The target is a bacterial acyltransferase.

Target sequence: MIGENCFLDGFGGLTIGRDVLIAHNASLISEDHGFASRRVPIRRQAKTTAPIVIEDDVWIGCGARILKGVTVGRGAIVGAGSVVTTDVAPYSIVGGVPARVIEMRPDDTTAETEPGHRGAAGSD

Starting minibinder sequence: HHHHRPMRVRIKDDGKDYKIDIKIKDDEIDIDVKPEADKDIKKVIKQQVVNLALPGAGYPIERVKLKDGDKDKPIKVKRDGDDVDADIEER

Structure prediction before any mutation:
């Protein structure tokens, strides 16, 4: 579920959904210093906070950094060592610094074997 | 006595919605978890204590108290050089 040496900074709020995997050395940081004034050292400027939301069925790779205000959408995968500065779309695979979409998880084609229900085809 | 708002971490696990509040007061951490933590949630709590007790974190932590559902369980912080570990004392 949550690996070793993870830093979970919830001062801005942190919500982790069900079936989430967070690999070791990940950091979820829901706060930063303000920096609007050039007349005050950054360390003396007030913290700014914004919540982090990790939706269900998310996999956060080892050493990934999730910054304040980010929602990682349902079923998304965050590549190891990535720095996520903006929301991650559901079922997307992102990576890099800053993280960008690499590809989408494969669509569930098993709906073809159960045709009596709403089929799942090609959705994000 | 001018510490910040509690850290709030919410985790959905094993059909339960855990609410973990962590308050930092001078040299003490007070943790409240509801409902009573399972093994996985206790691991998360210990990780948070270790992270806050690391030398670079800036908190001179001496004592950690846990309210686990309705049960009071102290957490022992062990330091060996730069290594930090935390154990929940079960009652």

All structures and outcomes described here are computed, and none has been confirmed by experiment.

## Lys43Leu

Lys43Leu, in the binder's first helix, comes out far behind the starting design in the prediction. Lys43 only grazes target Ile2, yet with leucine the binder can no longer be placed reliably on the target. So slight a contact does not explain the loss. The starting sequence remains the working design.

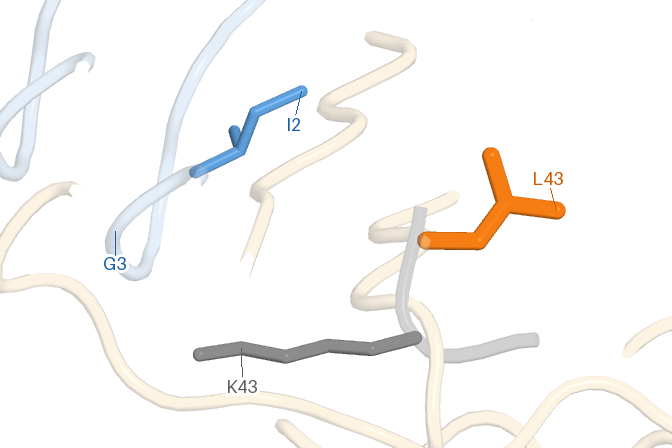
Lys43Leu, overlaid on the earlier pose near target Ile2 and Gly3, with the old side chain gray, the new one orange and target residues blue. Dashes in these pictures mark polar contacts in a single prediction; the discussion ignores those that don't recur across predictions.

## Ile11Leu

In the binder's first strand, Ile11Leu is predicted to diminish binding. Both side chains rest against target Ile16. Since they are equal in size, the difference may lie in shape, with β-branched isoleucine better suited to this strand position.

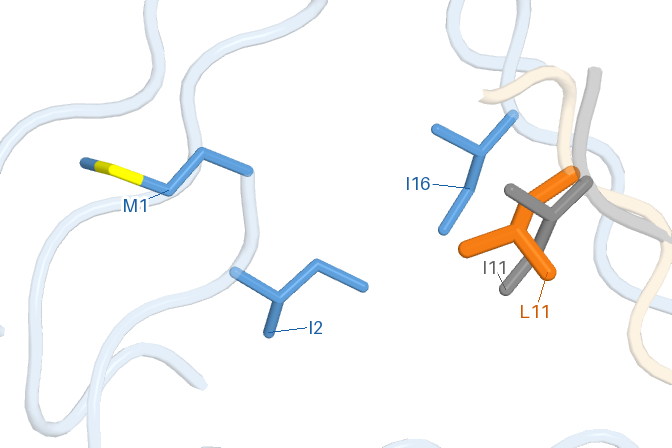
Ile11Leu beside target Met1, Ile2 and Ile16.

## Met7Ile and Arg8Tyr

The first-strand mutant Met7Ile with Arg8Tyr falls behind in the prediction. Ile7 keeps methionine's contacts with target Gly10 and Phe11 but misses Asp9. Tyr8 retains the backbone hydrogen bond to target Leu14 and loses the one to Gly10. Either loss could loosen this end of the strand.

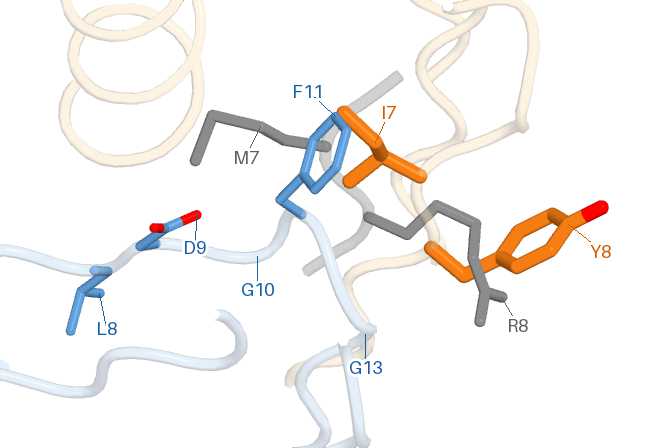
Met7Ile and Arg8Tyr near target Asp9, Gly10 and Phe11.

## Arg10Phe and Lys12His

Further along that strand, Arg10Phe and Lys12His together diminish predicted binding. The backbone bonds to target Leu14 and Ile16 persist, as does packing against Thr15, Gly17 and Arg18. Histidine even removes a positive charge from beside target Arg18, so the contacts leave the decline unexplained.

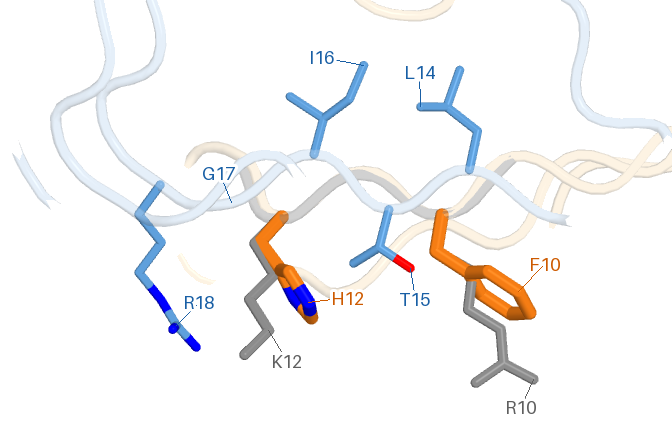
Arg10Phe and Lys12His along target Leu14 to Arg18.

## Val9Ile and Gln47Ile

Combining Val9Ile in the first strand with Gln47Ile in the helix puts the mutant far behind in the prediction. In the working design, Val9 lies against target Leu14 and Gln47 hydrogen-bonds to the backbone of target Gly3. The mutant has no dependable docking arrangement. Extra bulk at position 9 or loss of the amide at 47 could be responsible.

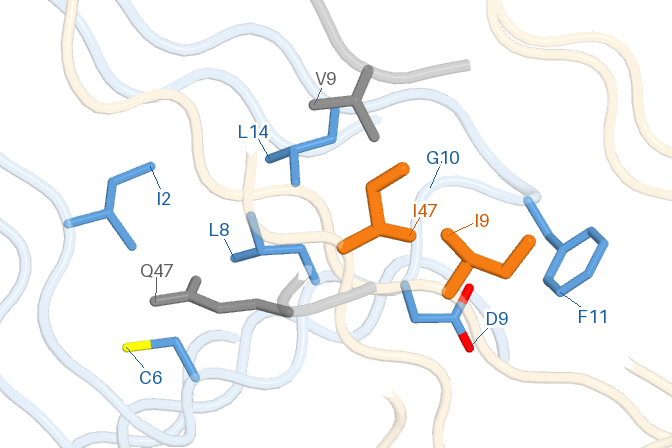
Val9Ile and Gln47Ile, overlaid on the earlier pose near target Ile2, Leu8 and Leu14.

## Asp38Asn and Pro74Glu

Asp38Asn in a binder loop and Pro74Glu in the fifth strand leave predicted binding about the same. Neither position touches the target consistently, before or after. Binder Lys12 no longer sits close to the like charge of target Arg18, without evident benefit, and the pair is not kept.

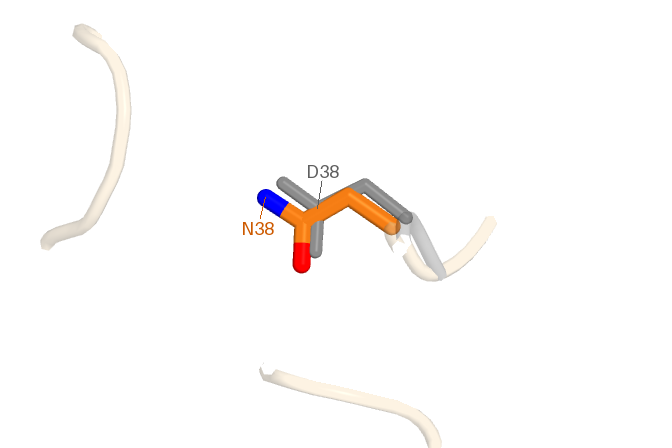
Asp38Asn, with no target residue near enough to show.

## Arg10Leu and Ile11Val

Arg10Leu with Ile11Val is predicted to diminish binding. Leu10 preserves the backbone bonds to target Leu14 and Ile16 and the contact with Thr15, and Val11 still meets Ile16. Elsewhere, binder Met7 loses target Asp9. The smaller valine may fill its site less well, though its effect is not isolated.

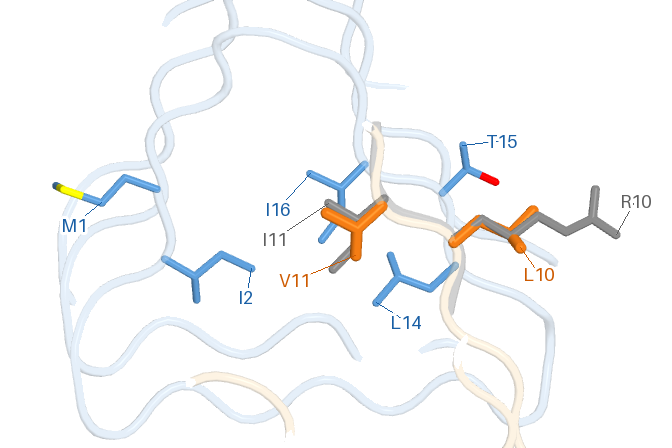
Arg10Leu and Ile11Val near target Leu14, Thr15 and Ile16.

## Ile11Ala

The prediction places Ile11Ala far behind the working design. Alanine scarcely reaches target Ile16, and binder Met7 loses target Asp9. New contacts from binder Lys43 to target Ile2 and binder Leu52 to target Phe11 do not compensate. Taken with the leucine mutant, this suggests that position 11 needs both hydrophobic bulk and a particular shape.

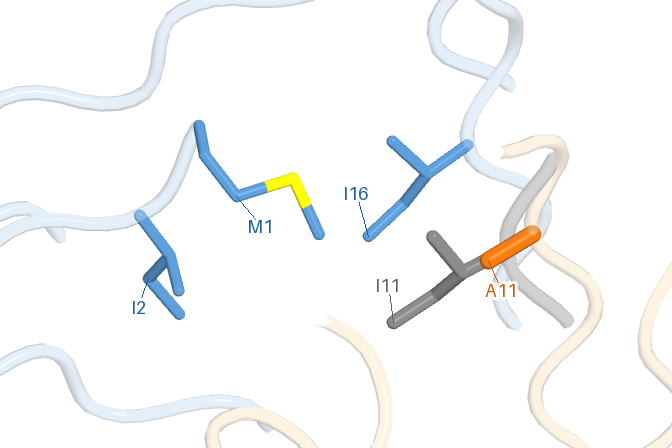
Ile11Ala beside target Met1, Ile2 and Ile16.

## His4Trp

His4Trp, early in the first strand, comes out about level in the prediction. Neither residue holds a lasting target contact. Binder Arg5 now lies against target Phe11 and forms a salt bridge with Glu31, but it also approaches the positive target Lys47, and binder Met7 loses target Asp9. These changes may cancel, and the substitution is not retained.

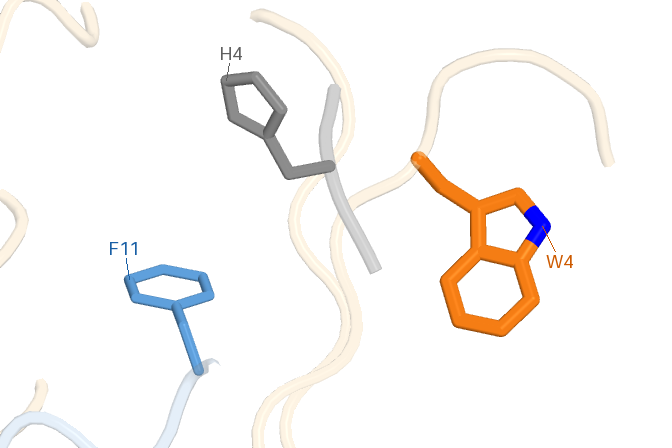
His4Trp near target Phe11.

## Arg8Pro

Predicted binding diminishes with Arg8Pro. Of this position's backbone hydrogen bonds to target Gly10 and Leu14, only the second survives. Proline has no amide hydrogen to donate to a neighboring strand. The Tyr8 mutant loses the same bond, which suggests that pairing with Gly10 matters.

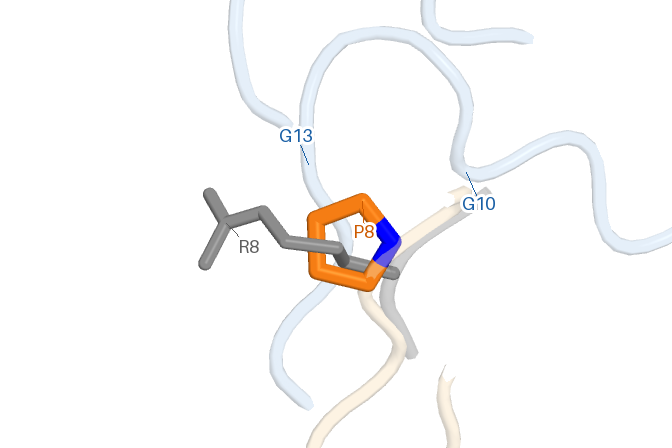
Arg8Pro near target Gly10 and Gly13.

## Arg10Glu and Ile11Ser

Together, Arg10Glu and Ile11Ser are predicted to diminish binding sharply. The original residues engage target Leu14, Thr15 and Ile16, whereas the mutant's placement is uncertain. Small, polar serine is probably a poor partner for Ile16, in line with the alanine result, but glutamate may contribute too.

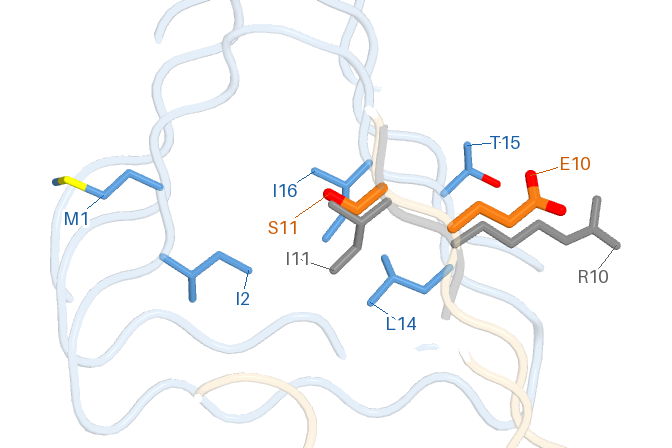
Arg10Glu and Ile11Ser with target Leu14, Thr15 and Ile16.

## Lys43Ile

Back in the helix, Lys43Ile lands far behind in the prediction. Lysine's glancing contact with target Ile2 gives way to a complex that cannot be modelled with confidence. Both hydrophobic replacements thus fare alike, hinting that the position prefers a charged or polar residue for reasons the contacts do not reveal.

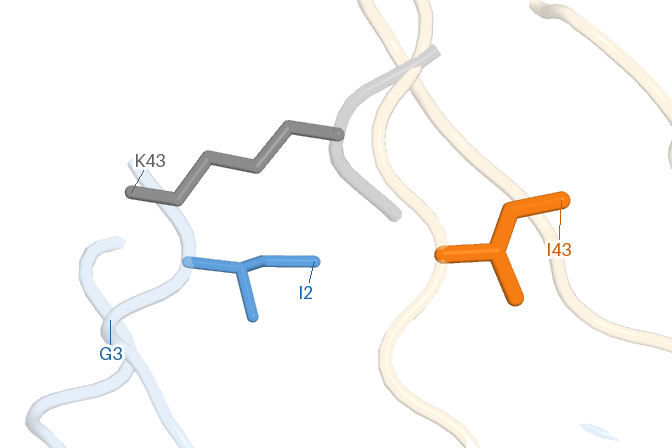
Lys43Ile, overlaid on the earlier pose near target Ile2 and Gly3.

## Pro6Arg

Pro6Arg, in the first strand, is predicted to boost binding, and this mutant becomes the working design. Both residues only brush target Phe11. Neighboring binder Arg5 gains packing against Phe11 and a salt bridge to target Glu31, while nearing target Lys47. Binder Met7 loses target Asp9, and binder Gln47 and Asn51 lose their hydrogen bonds to the target backbone at Gly3 and Cys6.

Removing proline may let the strand settle more favorably. However, His4Trp produces the same Arg5 contacts without a gain, so they alone do not explain the result.

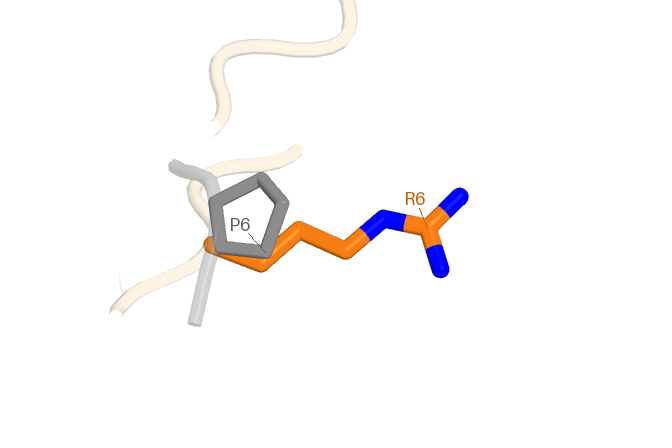
Pro6Arg, with no target residue close enough to draw.

## Met7Gln and Leu54Lys

Met7Gln with Leu54Lys comes out ahead of the new working design in the prediction. Gln7 keeps methionine's packing against target Gly10 and Phe11, and its amide adds a hydrogen bond to the Gly10 backbone. Binder position 54, in a loop, has no consistent target contact with either residue. The new bond is a plausible cause, but the substitutions are not tested apart. Both are carried forward.

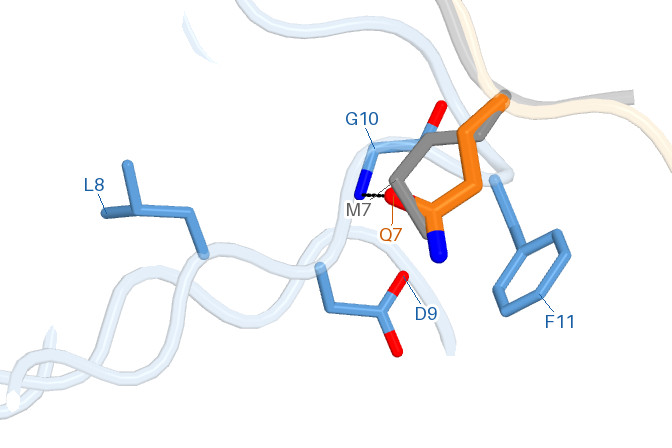
Met7Gln beside target Leu8, Asp9, Gly10 and Phe11.

## Asp32Val and Pro74Glu

Asp32Val and Pro74Glu, in the binder's third and fifth strands, make no appreciable difference to predicted binding. Neither the old nor the new residues engage the target steadily, and the working design stays as it is.

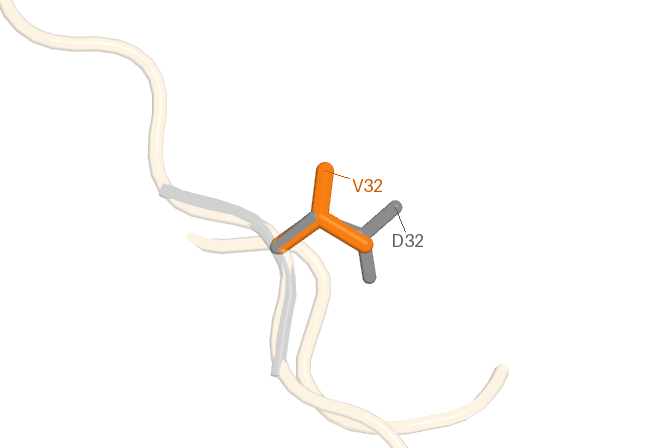
Asp32Val, with no target residue within drawing range.

## Arg5Glu and Asn51Ala

With Arg5Glu in the first strand and Asn51Ala in the helix, the mutant drops far behind in the prediction. Glu5 still touches target Phe11 and Ala51 still touches target Phe7, but the salt bridge to target Glu31 disappears. Binder Ile24 and Leu52 also lose contact with Phe11. These losses appear to outweigh any relief of repulsion from target Lys47, though alanine's share is unknown.

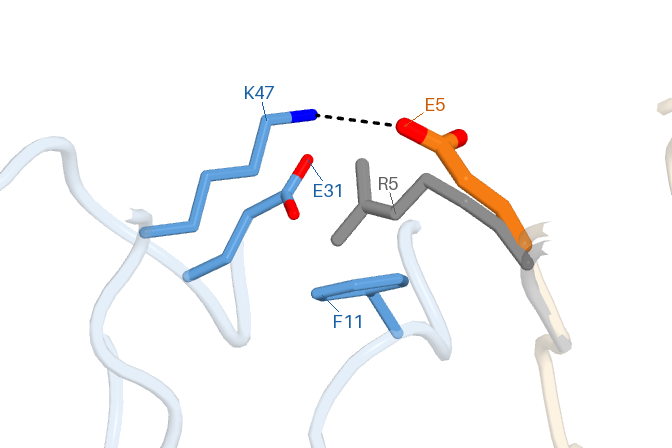
Arg5Glu among target Phe11, Glu31 and Lys47.

## Lys12Glu and Leu52Asp

Lys12Glu in the first strand and Leu52Asp in the helix are predicted to diminish binding. Glu12 keeps lysine's backbone pairing and packing and forms a salt bridge with target Arg18, but lies near the negative target Asp56. Asp52 gives up leucine's contact with target Phe11. Lost hydrophobic packing and the new repulsion may cost more than the salt bridge returns.

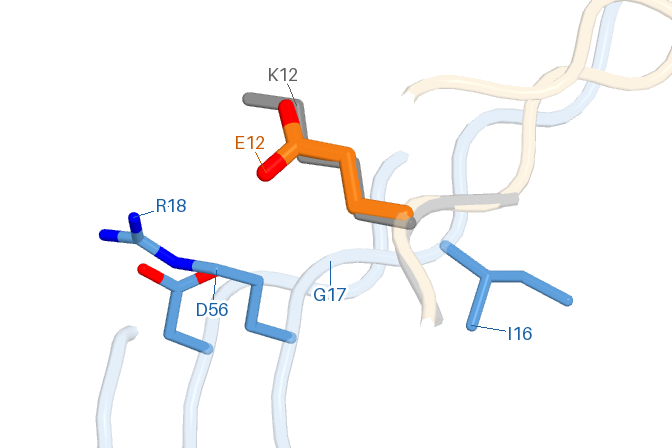
Lys12Glu near target Ile16, Gly17, Arg18 and Asp56.

## Arg5Tyr and Gln7Phe

The aromatic pair Arg5Tyr and Gln7Phe comes out far behind in the prediction. Tyr5 merely grazes target Glu31, losing both the salt bridge and the Phe11 contact. Phe7 covers target Asp9, Gly10 and Phe11 but cannot make glutamine's hydrogen bond. Binder Gln47 regains its bond to target Gly3, while binder Ile24 and Leu52 part from Phe11. The rings seem to sacrifice polar bonds and disturb the surrounding packing.

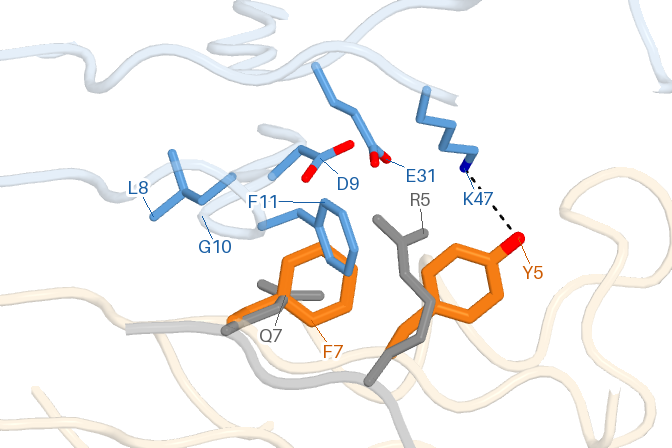
Arg5Tyr and Gln7Phe near target Gly10, Phe11, Glu31 and Lys47.

## Final design

The best design carries Pro6Arg, Met7Gln and Leu54Lys. It comes out far ahead of the start in the prediction, with a confidently modelled interface.

Final sequence: HHHHRRQRVRIKDDGKDYKIDIKIKDDEIDIDVKPEADKDIKKVIKQQVVNLAKPGAGYPIERVKLKDGDKDKPIKVKRDGDDVDADIEER

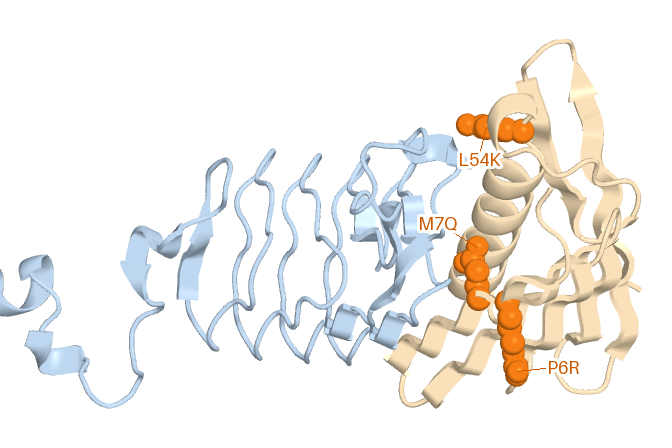
The final complex, with the target pale blue, the binder pale orange and side chains that differ from the start as orange spheres.

The predictions favor a binder strand whose positions 8, 10 and 12 pair with the target backbone at Gly10, Leu14 and Ile16. Hydrophobic Val9 and Ile11 on the binder cover target Leu14 and Ile16, and every mutant that replaces Ile11 falls behind.

Around target Phe11, the favored binder has a positive Arg5 reaching target Glu31, arginine in place of proline at 6, a hydrogen-bonding Gln7, and hydrophobic Ile24 and Leu52 against the ring. Binder Gln48 and Asn51 complete the interface at target Leu8 and Phe7.

The predictions argue against proline at binder position 8, small residues at 11, and leucine or isoleucine at 43. On the weaker evidence of paired substitutions, they also disfavor losing the positive charge at 5, an aromatic ring at 7 and an acidic residue at 52.